User: How can an antibody grip a site that mixes greasy side chains with backbone groups in need of hydrogen-bond partners? My target is the tail specific protease domain-containing protein of Mesobacillus boroniphilus, possibly just one domain.

Target: MAAVLRGYIGCKVIIGTECAGKAKKVNGRISFVGTDFVELVIHENNKVSQNHSKKKYRMIPFDTINWFEMDEGNNA

Starting Fv: VH: EVKLVESGEGLVKPGGSLKLSCAASGFTSSVILISWVRQTPEKRLDWVAYILTGGPGTYYADTVKGRFTISRDNARNTLYLQMSSLKSEDTAMYYCTRSILRKPSIYIDVWGTGTTVTVSS VL: DIVMTQSQKFMSTSVGDRVSVTCKASQNVKKILAWYQQKSGQSPKVVIYSASNRASGVPDRFTGSGSGTDFTLTISNVQSEDLAEYFCHQSNNLPFTFGGGTKLEIK

A model of the two together, with the target as the first chain:
């Protein structure tokens, strides 16, 4: 798992997870892949700051991943 | 449904070359990688190589590294396996496969129909 | 490399019976294990993924269990269409590796 996901570092993805038994989607760019988790950069625009998008990171344990998809519309 | 159809079967002498093709329909954003898997005459399954669907990343089994090249042509929805310096132990049925990630494993959800490569003198 | 061992090469059973196919990994593969069914003259197809999840369209009589190094595929109420060879497969570590297969025969 980890080795395959490392090839996706820098890619925009959609990851289906579970939180308290509820299905969730997490959209972000893969920034790091550990041995048992993936880290996504989630862009949340903060209009008030007038800065670049504030980077937020989300670490998703592999055991919580239900499915994975590419976030771009370019399907092969 | 999703179909993977291989072609390029052949009988080749040791040291020869052969290019396999896989016509893939129904690639979706859920497909994380595409692989070549081979089945020897003894029915052993050997994983050969994969290519990521979302980038240029490739990986090769040590037994084929430097001899085989996996590639894809997205405009034609086609996967390729260029084989060179073929050996008798490369004799097998070659399957094109696609893999998805589910809970929390990556597994082959579709196998192609297979194409035969025979390497003999 | 992680060696996947299916110690039973052949198993004979009767329609309606319960049969268990075993698979042992040489190292911990967590639950990152799949089972593939290959009928004579056909390509393999997935029946179980992530050790215990049935793939779409797979009958409830197929159940997978195990974690770590020891895994079992159980077929209850065996039917004639379950005649096939069954392979376990780990995708926890590269290179991805398969078991040697277990051929299920109906008496």
């Amino acid at each position: 798992m980890a080795a395959v996901l490392r090839g996706y570092i820098g890619c925009k993805v959609i990851i289906g997870t579970e939180c308290a038994g509820k299905a969730k989607k997490v959209n972000g760019r893969i920034s790091f892949v550990g041995t048992d988790f993936v880290e996504l950069v989630i862009h949340e625009n903060n209009k008030v700051s007038q800065n670049h998008s504030k980077k937020k990171y989300r670490m998703i344990p592999f055991d919580t991943i239900n499915w994975f998809e590419m976030d771009e519309g370019n399907n092969a | 449904e999703v179909k993977l159809v291989e072609s390029g079967e052949g009988l080749v002498k040791p040291g020869g070359s052969l290019k396999l093709s896989c016509a893939a329909s129904g690639f979706t954003s859920s497909v994380i990688l595409i692989s070549w898997v081979r089945q020897t005459p003894e029915k052993r399954l050997d994983w050969v190589a994969y290519i990521l669907t979302g980038g240029p990343g490739t990986y090769y089994a040590d037994t084929v590294k430097g001899r085989f090249t996996i590639s894809r042509d997205n405009a034609r929805n086609t996967l390729y396996l260029q084989m060179s310096s073929l050996k008798s132990e490369d004799t097998a049925m070659y399957y094109c496969t696609r893999s998805i990630l589910r809970k929390p494993s990556i597994y082959i959800d579709v196998w192609g129909t297979g194409t035969t490569v025979t390497v003999s003198s | 490399d992680i060696v996947m061992t299916q110690s039973q090469k052949f198993m004979s059973t009767s329609v309606g019976d319960r049969v268990s196919v075993t698979c042992k990994a040489s190292q911990n593969v967590k639950k990152i294990l799949a089972w593939y069914q290959q009928k004579s003259g056909q390509s393999p197809k997935v029946v179980i993924y992530s050790a215990s999840n049935r793939a779409s369209g797979v009958p409830d009589r197929f159940t997978g269990s195990g974690s770590g190094t020891d895994f079992t595929l159980t077929i209850s109420n065996v039917q004639s269409e379950d005649l096939a060879e069954y392979f376990c497969h780990q995708s926890n570590n590269l290179p991805f590796t398969f078991g040697g297969g277990t051929k299920l025969e109906i008496k």

Expert: It has to cover the nonpolar surface while satisfying any polar groups it buries. Here the site spans a helix near the target's N-terminus and a stretch around Phe62 to Met70, with every chain numbered sequentially. All structures and binding effects are model predictions, with no assay behind them.

User: Take the starting design as the template, our best so far. Is heavy Y50R an upgrade?

Expert: No, it's a predicted downgrade. Tyr50 in CDR-H2 packs against target Val4, and the arginine variant has no reliable pose. A charged group is probably a poor cover for valine.

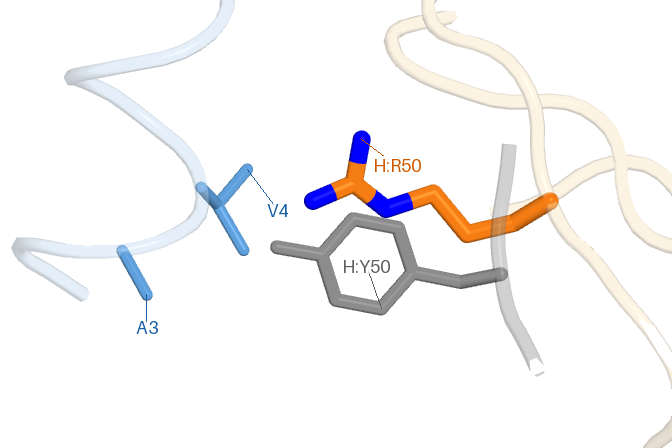
Heavy Y50R near target Ala3 and Val4, with the old side chain gray, the new one orange and target residues blue. The close-ups each come from a single predicted structure, whose polar contacts are dashed; some don't hold up in repeat predictions, and the text doesn't count them.

User: I'm considering ordering heavy L33A. Is it predicted to bind better or worse than the template?

Expert: Worse; predicted binding drops. Leu33 in CDR-H1 also touches target Val4. The alanine variant cannot be placed confidently, perhaps because a methyl group leaves a gap.

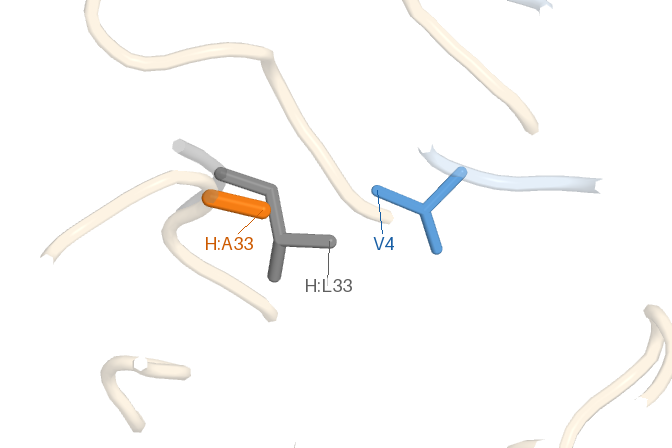
Heavy L33A beside target Val4.

User: Would heavy S29T be expected to raise or lower binding?

Expert: Neither; predicted binding is about the same. Ser29 in CDR-H1 packs on target Met70 and pairs with it backbone to backbone. Threonine keeps the pairing, hydrogen-bonds to target Glu69 and shifts its packing to Glu72, while heavy Arg102 loses target Trp67. These changes may cancel, and serine stays.

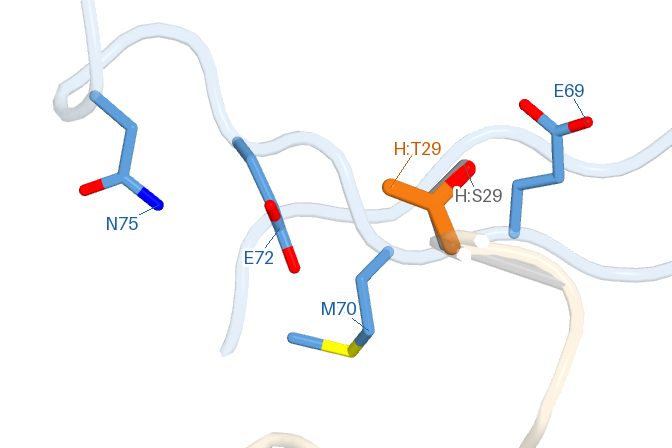
Heavy S29T with target Glu69, Met70 and Glu72.

User: Does heavy K103H improve on the template?

Expert: No, it's modelled as a step down. Lys103 in CDR-H3 makes backbone hydrogen bonds with target Ile65 and Asn66, and histidine leaves the pose uncertain. Either residue could offer that backbone, so the contacts don't explain the loss.

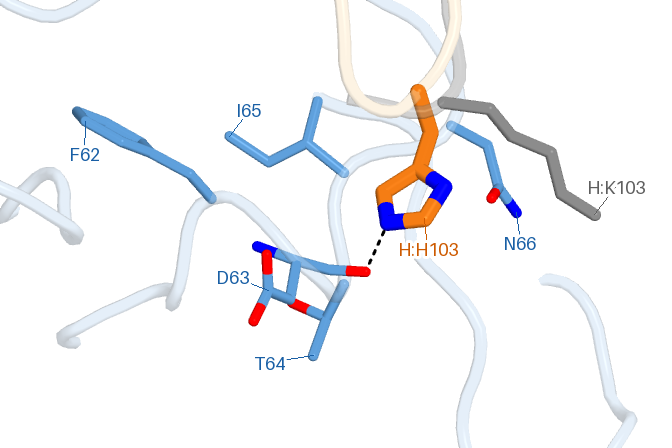
Heavy K103H along target Phe62 to Asn66.

User: If I order heavy I32V, is its predicted binding better or worse?

Expert: Worse, by prediction. Ile32 in CDR-H1 nestles against target Val4, Tyr8 and Phe68, and its backbone hydrogen-bonds to Tyr8. Valine yields no dependable pose, suggesting that even one carbon matters in this hydrophobic cluster.

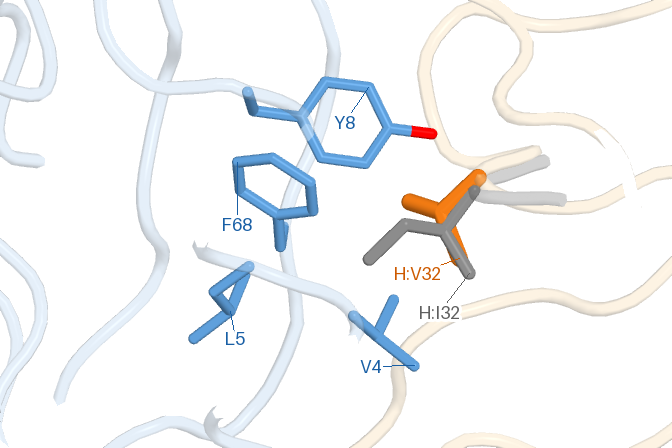
Heavy I32V among target Val4, Leu5, Tyr8 and Phe68.

User: Which way would heavy G54K be expected to move binding?

Expert: Up, most likely. Gly54 in CDR-H2 has a backbone hydrogen bond to target Tyr8. Lysine instead lies against target Met70 and bonds to the backbone of Asp71, though heavy Pro104 loses target Phe62. Reaching fresh surface may outweigh the losses. This variant becomes the template.

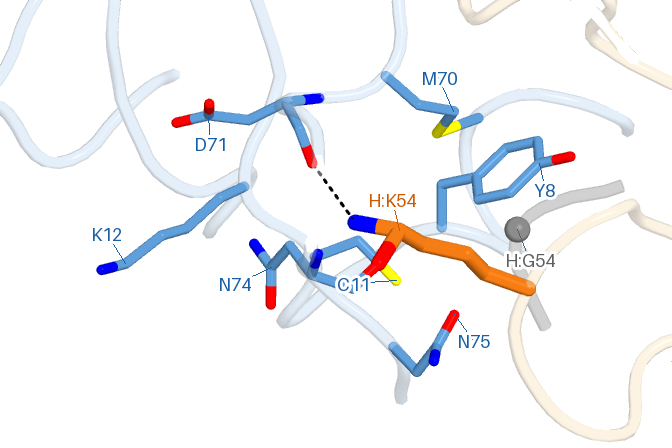
Heavy G54K with target Tyr8, Met70 and Asp71.

User: Is heavy S29L an upgrade on that template?

Expert: No, the model makes it a downgrade. Ser29 now hydrogen-bonds to target Glu69, pairs with the Met70 backbone and touches Met70 and Glu72. Leucine gives no trustworthy pose. Since threonine is tolerated, this acidic edge seems to prefer a small hydroxyl side chain.

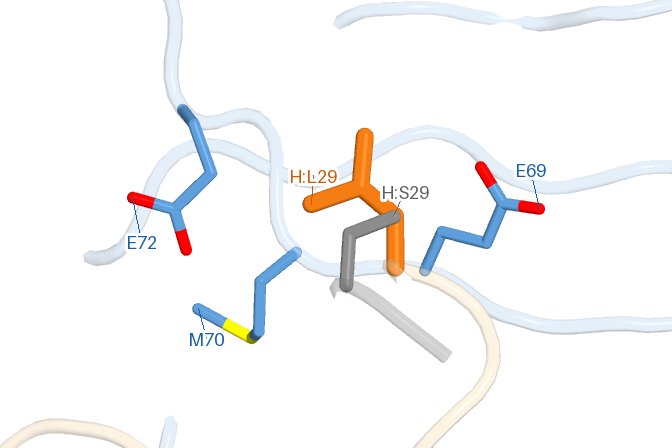
Heavy S29L near target Glu69, Met70 and Glu72.

User: I'm weighing light N92Y. Is it expected to bind better or worse?

Expert: Better; computed binding improves. Asn92 in CDR-L3 only grazes target Met1, whereas Tyr92 forms a backbone-to-backbone hydrogen bond with it. The ring may help indirectly by positioning the loop. The mutation joins the template.

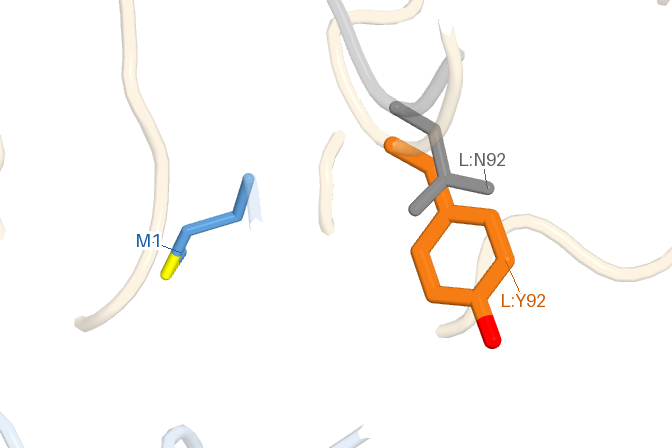
Light N92Y beside target Met1.

User: Would heavy L101Y be expected to raise or lower binding?

Expert: Lower it sharply, by prediction. Leu101 in CDR-H3 sits against target Met1, Ile65 and Phe68, and no convincing pose emerges with tyrosine. Its larger ring and hydroxyl probably fit this nonpolar space badly.

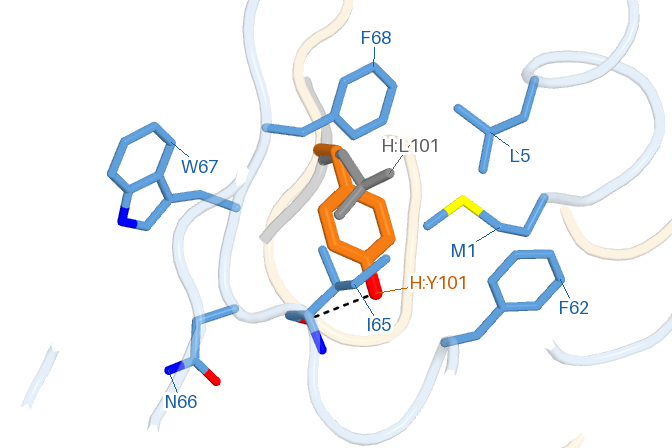
Heavy L101Y with target Met1, Ile65 and Phe68.

User: Does heavy T53Y count as an upgrade?

Expert: No, it's a large predicted downgrade. Thr53 in CDR-H2 hydrogen-bonds to target Tyr8 through both backbone and side chain. The tyrosine variant has no settled pose. It retains a hydroxyl, but presumably holds it too far out.

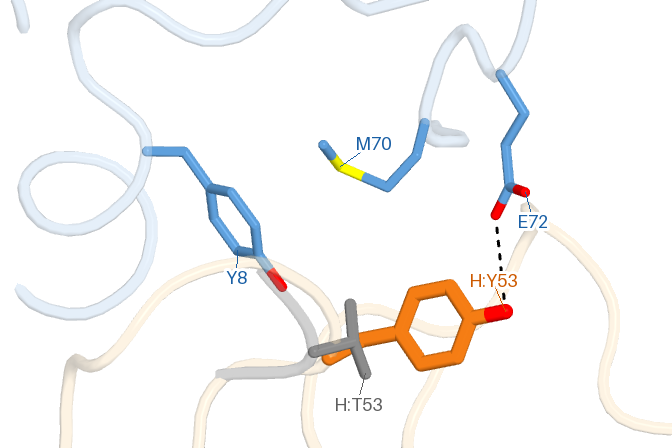
Heavy T53Y near target Tyr8, Met70 and Glu72.

User: Suppose I order light F96V. Better or worse than the template?

Expert: Much worse; modelled binding falls steeply. In the template, Phe96 of CDR-L3 reaches target Val4, while valine makes no lasting target contact. The ring may also support the junction of the heavy and light chains.

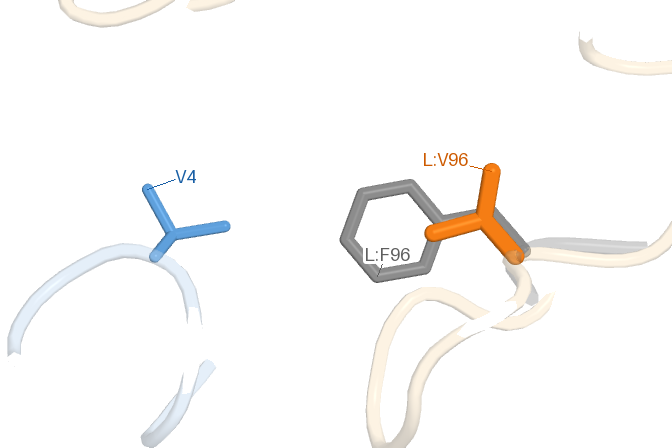
Light F96V beside target Val4.

User: Is heavy T53H predicted to raise binding or lower it?

Expert: Lower it a great deal, the model suggests. Threonine's hydrogen bonds to target Tyr8 give way to an uncertain pose. Histidine can hydrogen-bond too, so together with the tyrosine result this points to a position too tight for rings.

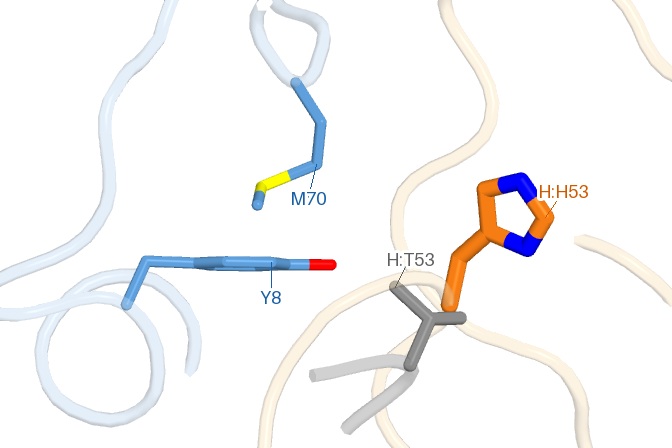
Heavy T53H with target Tyr8 and Met70.

User: Is heavy P104M a step up from the template?

Expert: Yes, it's a predicted upgrade. Pro104 in CDR-H3 rests on target Phe62 in this template. Methionine touches Met1, Phe62 and Asp63 and adds a backbone hydrogen bond with Ile65, although heavy Ile106 loses target Met1. Proline lacks a backbone NH, so supplying one plausibly helps. Met104 is carried forward.

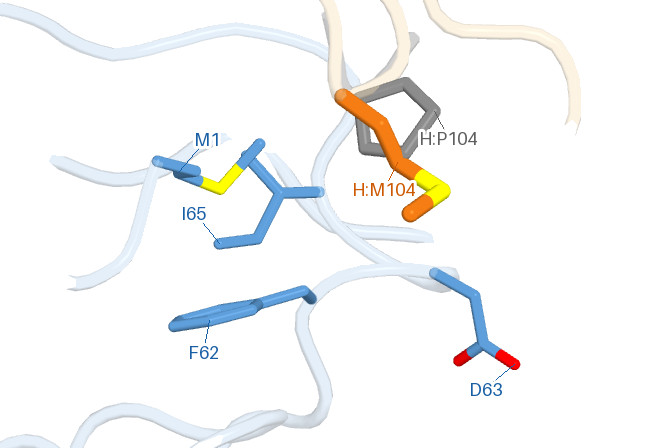
Heavy P104M with target Met1, Phe62, Asp63 and Ile65.

User: What about ordering heavy M104L: better or worse?

Expert: Worse; expected binding drops. Leucine keeps the packing on target Met1, Phe62 and Asp63 but loses the backbone bond with Ile65. Its branching may push the loop out of line.

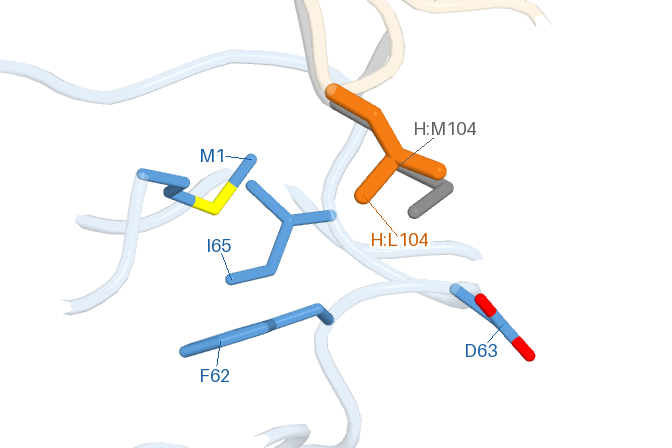
Heavy M104L with target Met1, Phe62, Asp63 and Ile65.

User: Relative to the template, would heavy M104S be expected to raise or lower binding?

Expert: Raise it, the model predicts. Serine gives up packing on target Met1 and Phe62, keeps the Asp63 contact and Ile65 backbone pairing, and adds hydrogen bonds to the backbone of Phe62, Asp63 and Ile65. Heavy Leu101 also regains target Ile65, while heavy Ile106 and light Tyr92 regain target Met1. A small hydroxyl apparently satisfies this stretch and lets its neighbours settle. Ser104 enters the template.

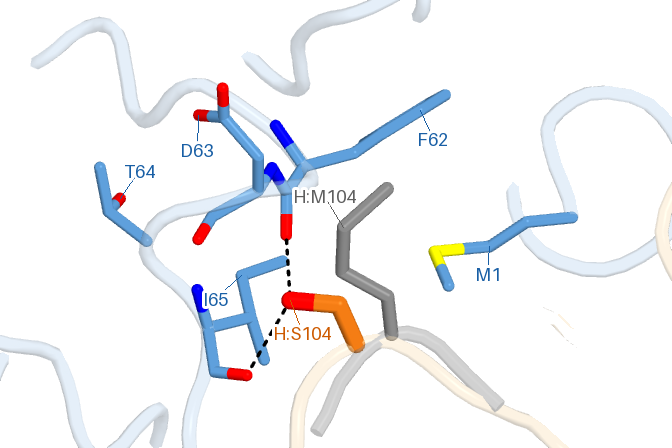
Heavy M104S with target Met1 and Phe62 to Ile65.

User: Is heavy K54E an upgrade?

Expert: No, it's predicted to be a sideways move. Both residues pack on target Met70, though with glutamate heavy Ile32 loses its packing on target Tyr8 and light Tyr92 its bond to target Met1. Tolerance of the opposite charge suggests that reach matters more here. Lysine stays.

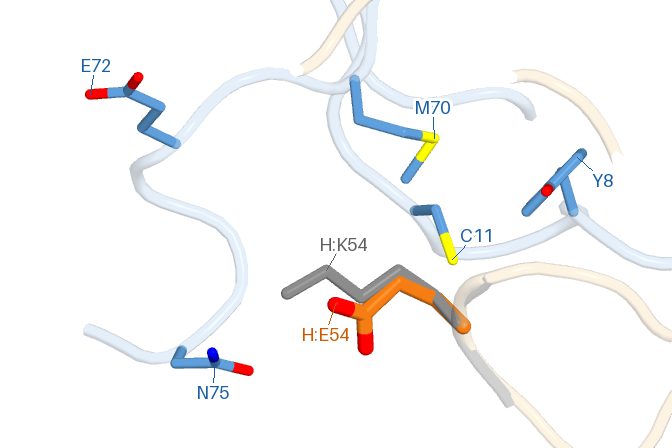
Heavy K54E near target Tyr8, Met70 and Glu72.

User: Which design comes out best, and what does this target want?

Expert: The best carries heavy G54K, heavy P104S and light N92Y. It is predicted to bind far better than the start, with moderate confidence in its interface.

Final Fv: VH: EVKLVESGEGLVKPGGSLKLSCAASGFTSSVILISWVRQTPEKRLDWVAYILTKGPGTYYADTVKGRFTISRDNARNTLYLQMSSLKSEDTAMYYCTRSILRKSSIYIDVWGTGTTVTVSS VL: DIVMTQSQKFMSTSVGDRVSVTCKASQNVKKILAWYQQKSGQSPKVVIYSASNRASGVPDRFTGSGSGTDFTLTISNVQSEDLAEYFCHQSYNLPFTFGGGTKLEIK

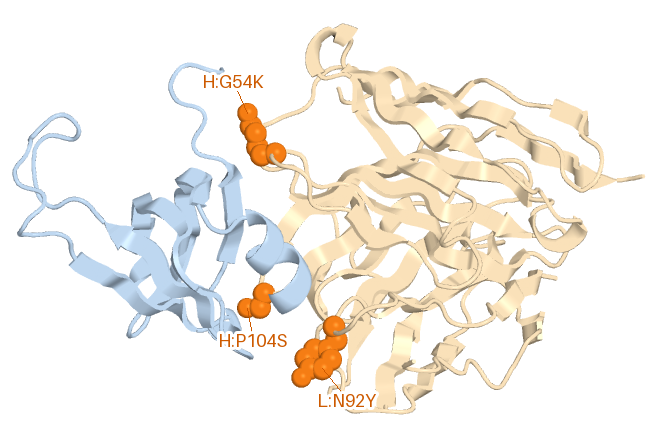
The final complex, with the target pale blue, the binder pale orange and side chains that differ from the start as orange spheres.

The predictions favor closely fitted hydrophobic side chains over target Met1, Val4, Tyr8, Ile65 and Phe68, supplied by heavy Ile32, Leu33, Tyr50 and Leu101. Light Phe96 is worth keeping too, although its Val4 contact is not evident in the final model.

For polar contacts, they favor small hydroxyl residues: heavy Thr53 at target Tyr8, heavy Ser104 along the target backbone from Phe62 to Ile65, and serine or threonine at heavy 29 beside target Glu69. They also favor a long side chain of either charge at heavy 54 against target Met70, with heavy Lys103 and light Tyr92 pairing with the target backbone.

They argue against trimming the hydrophobic core, arginine at heavy 50, rings in place of heavy Thr53, Leu101 or Lys103, leucine at heavy 29, and proline or leucine at heavy 104.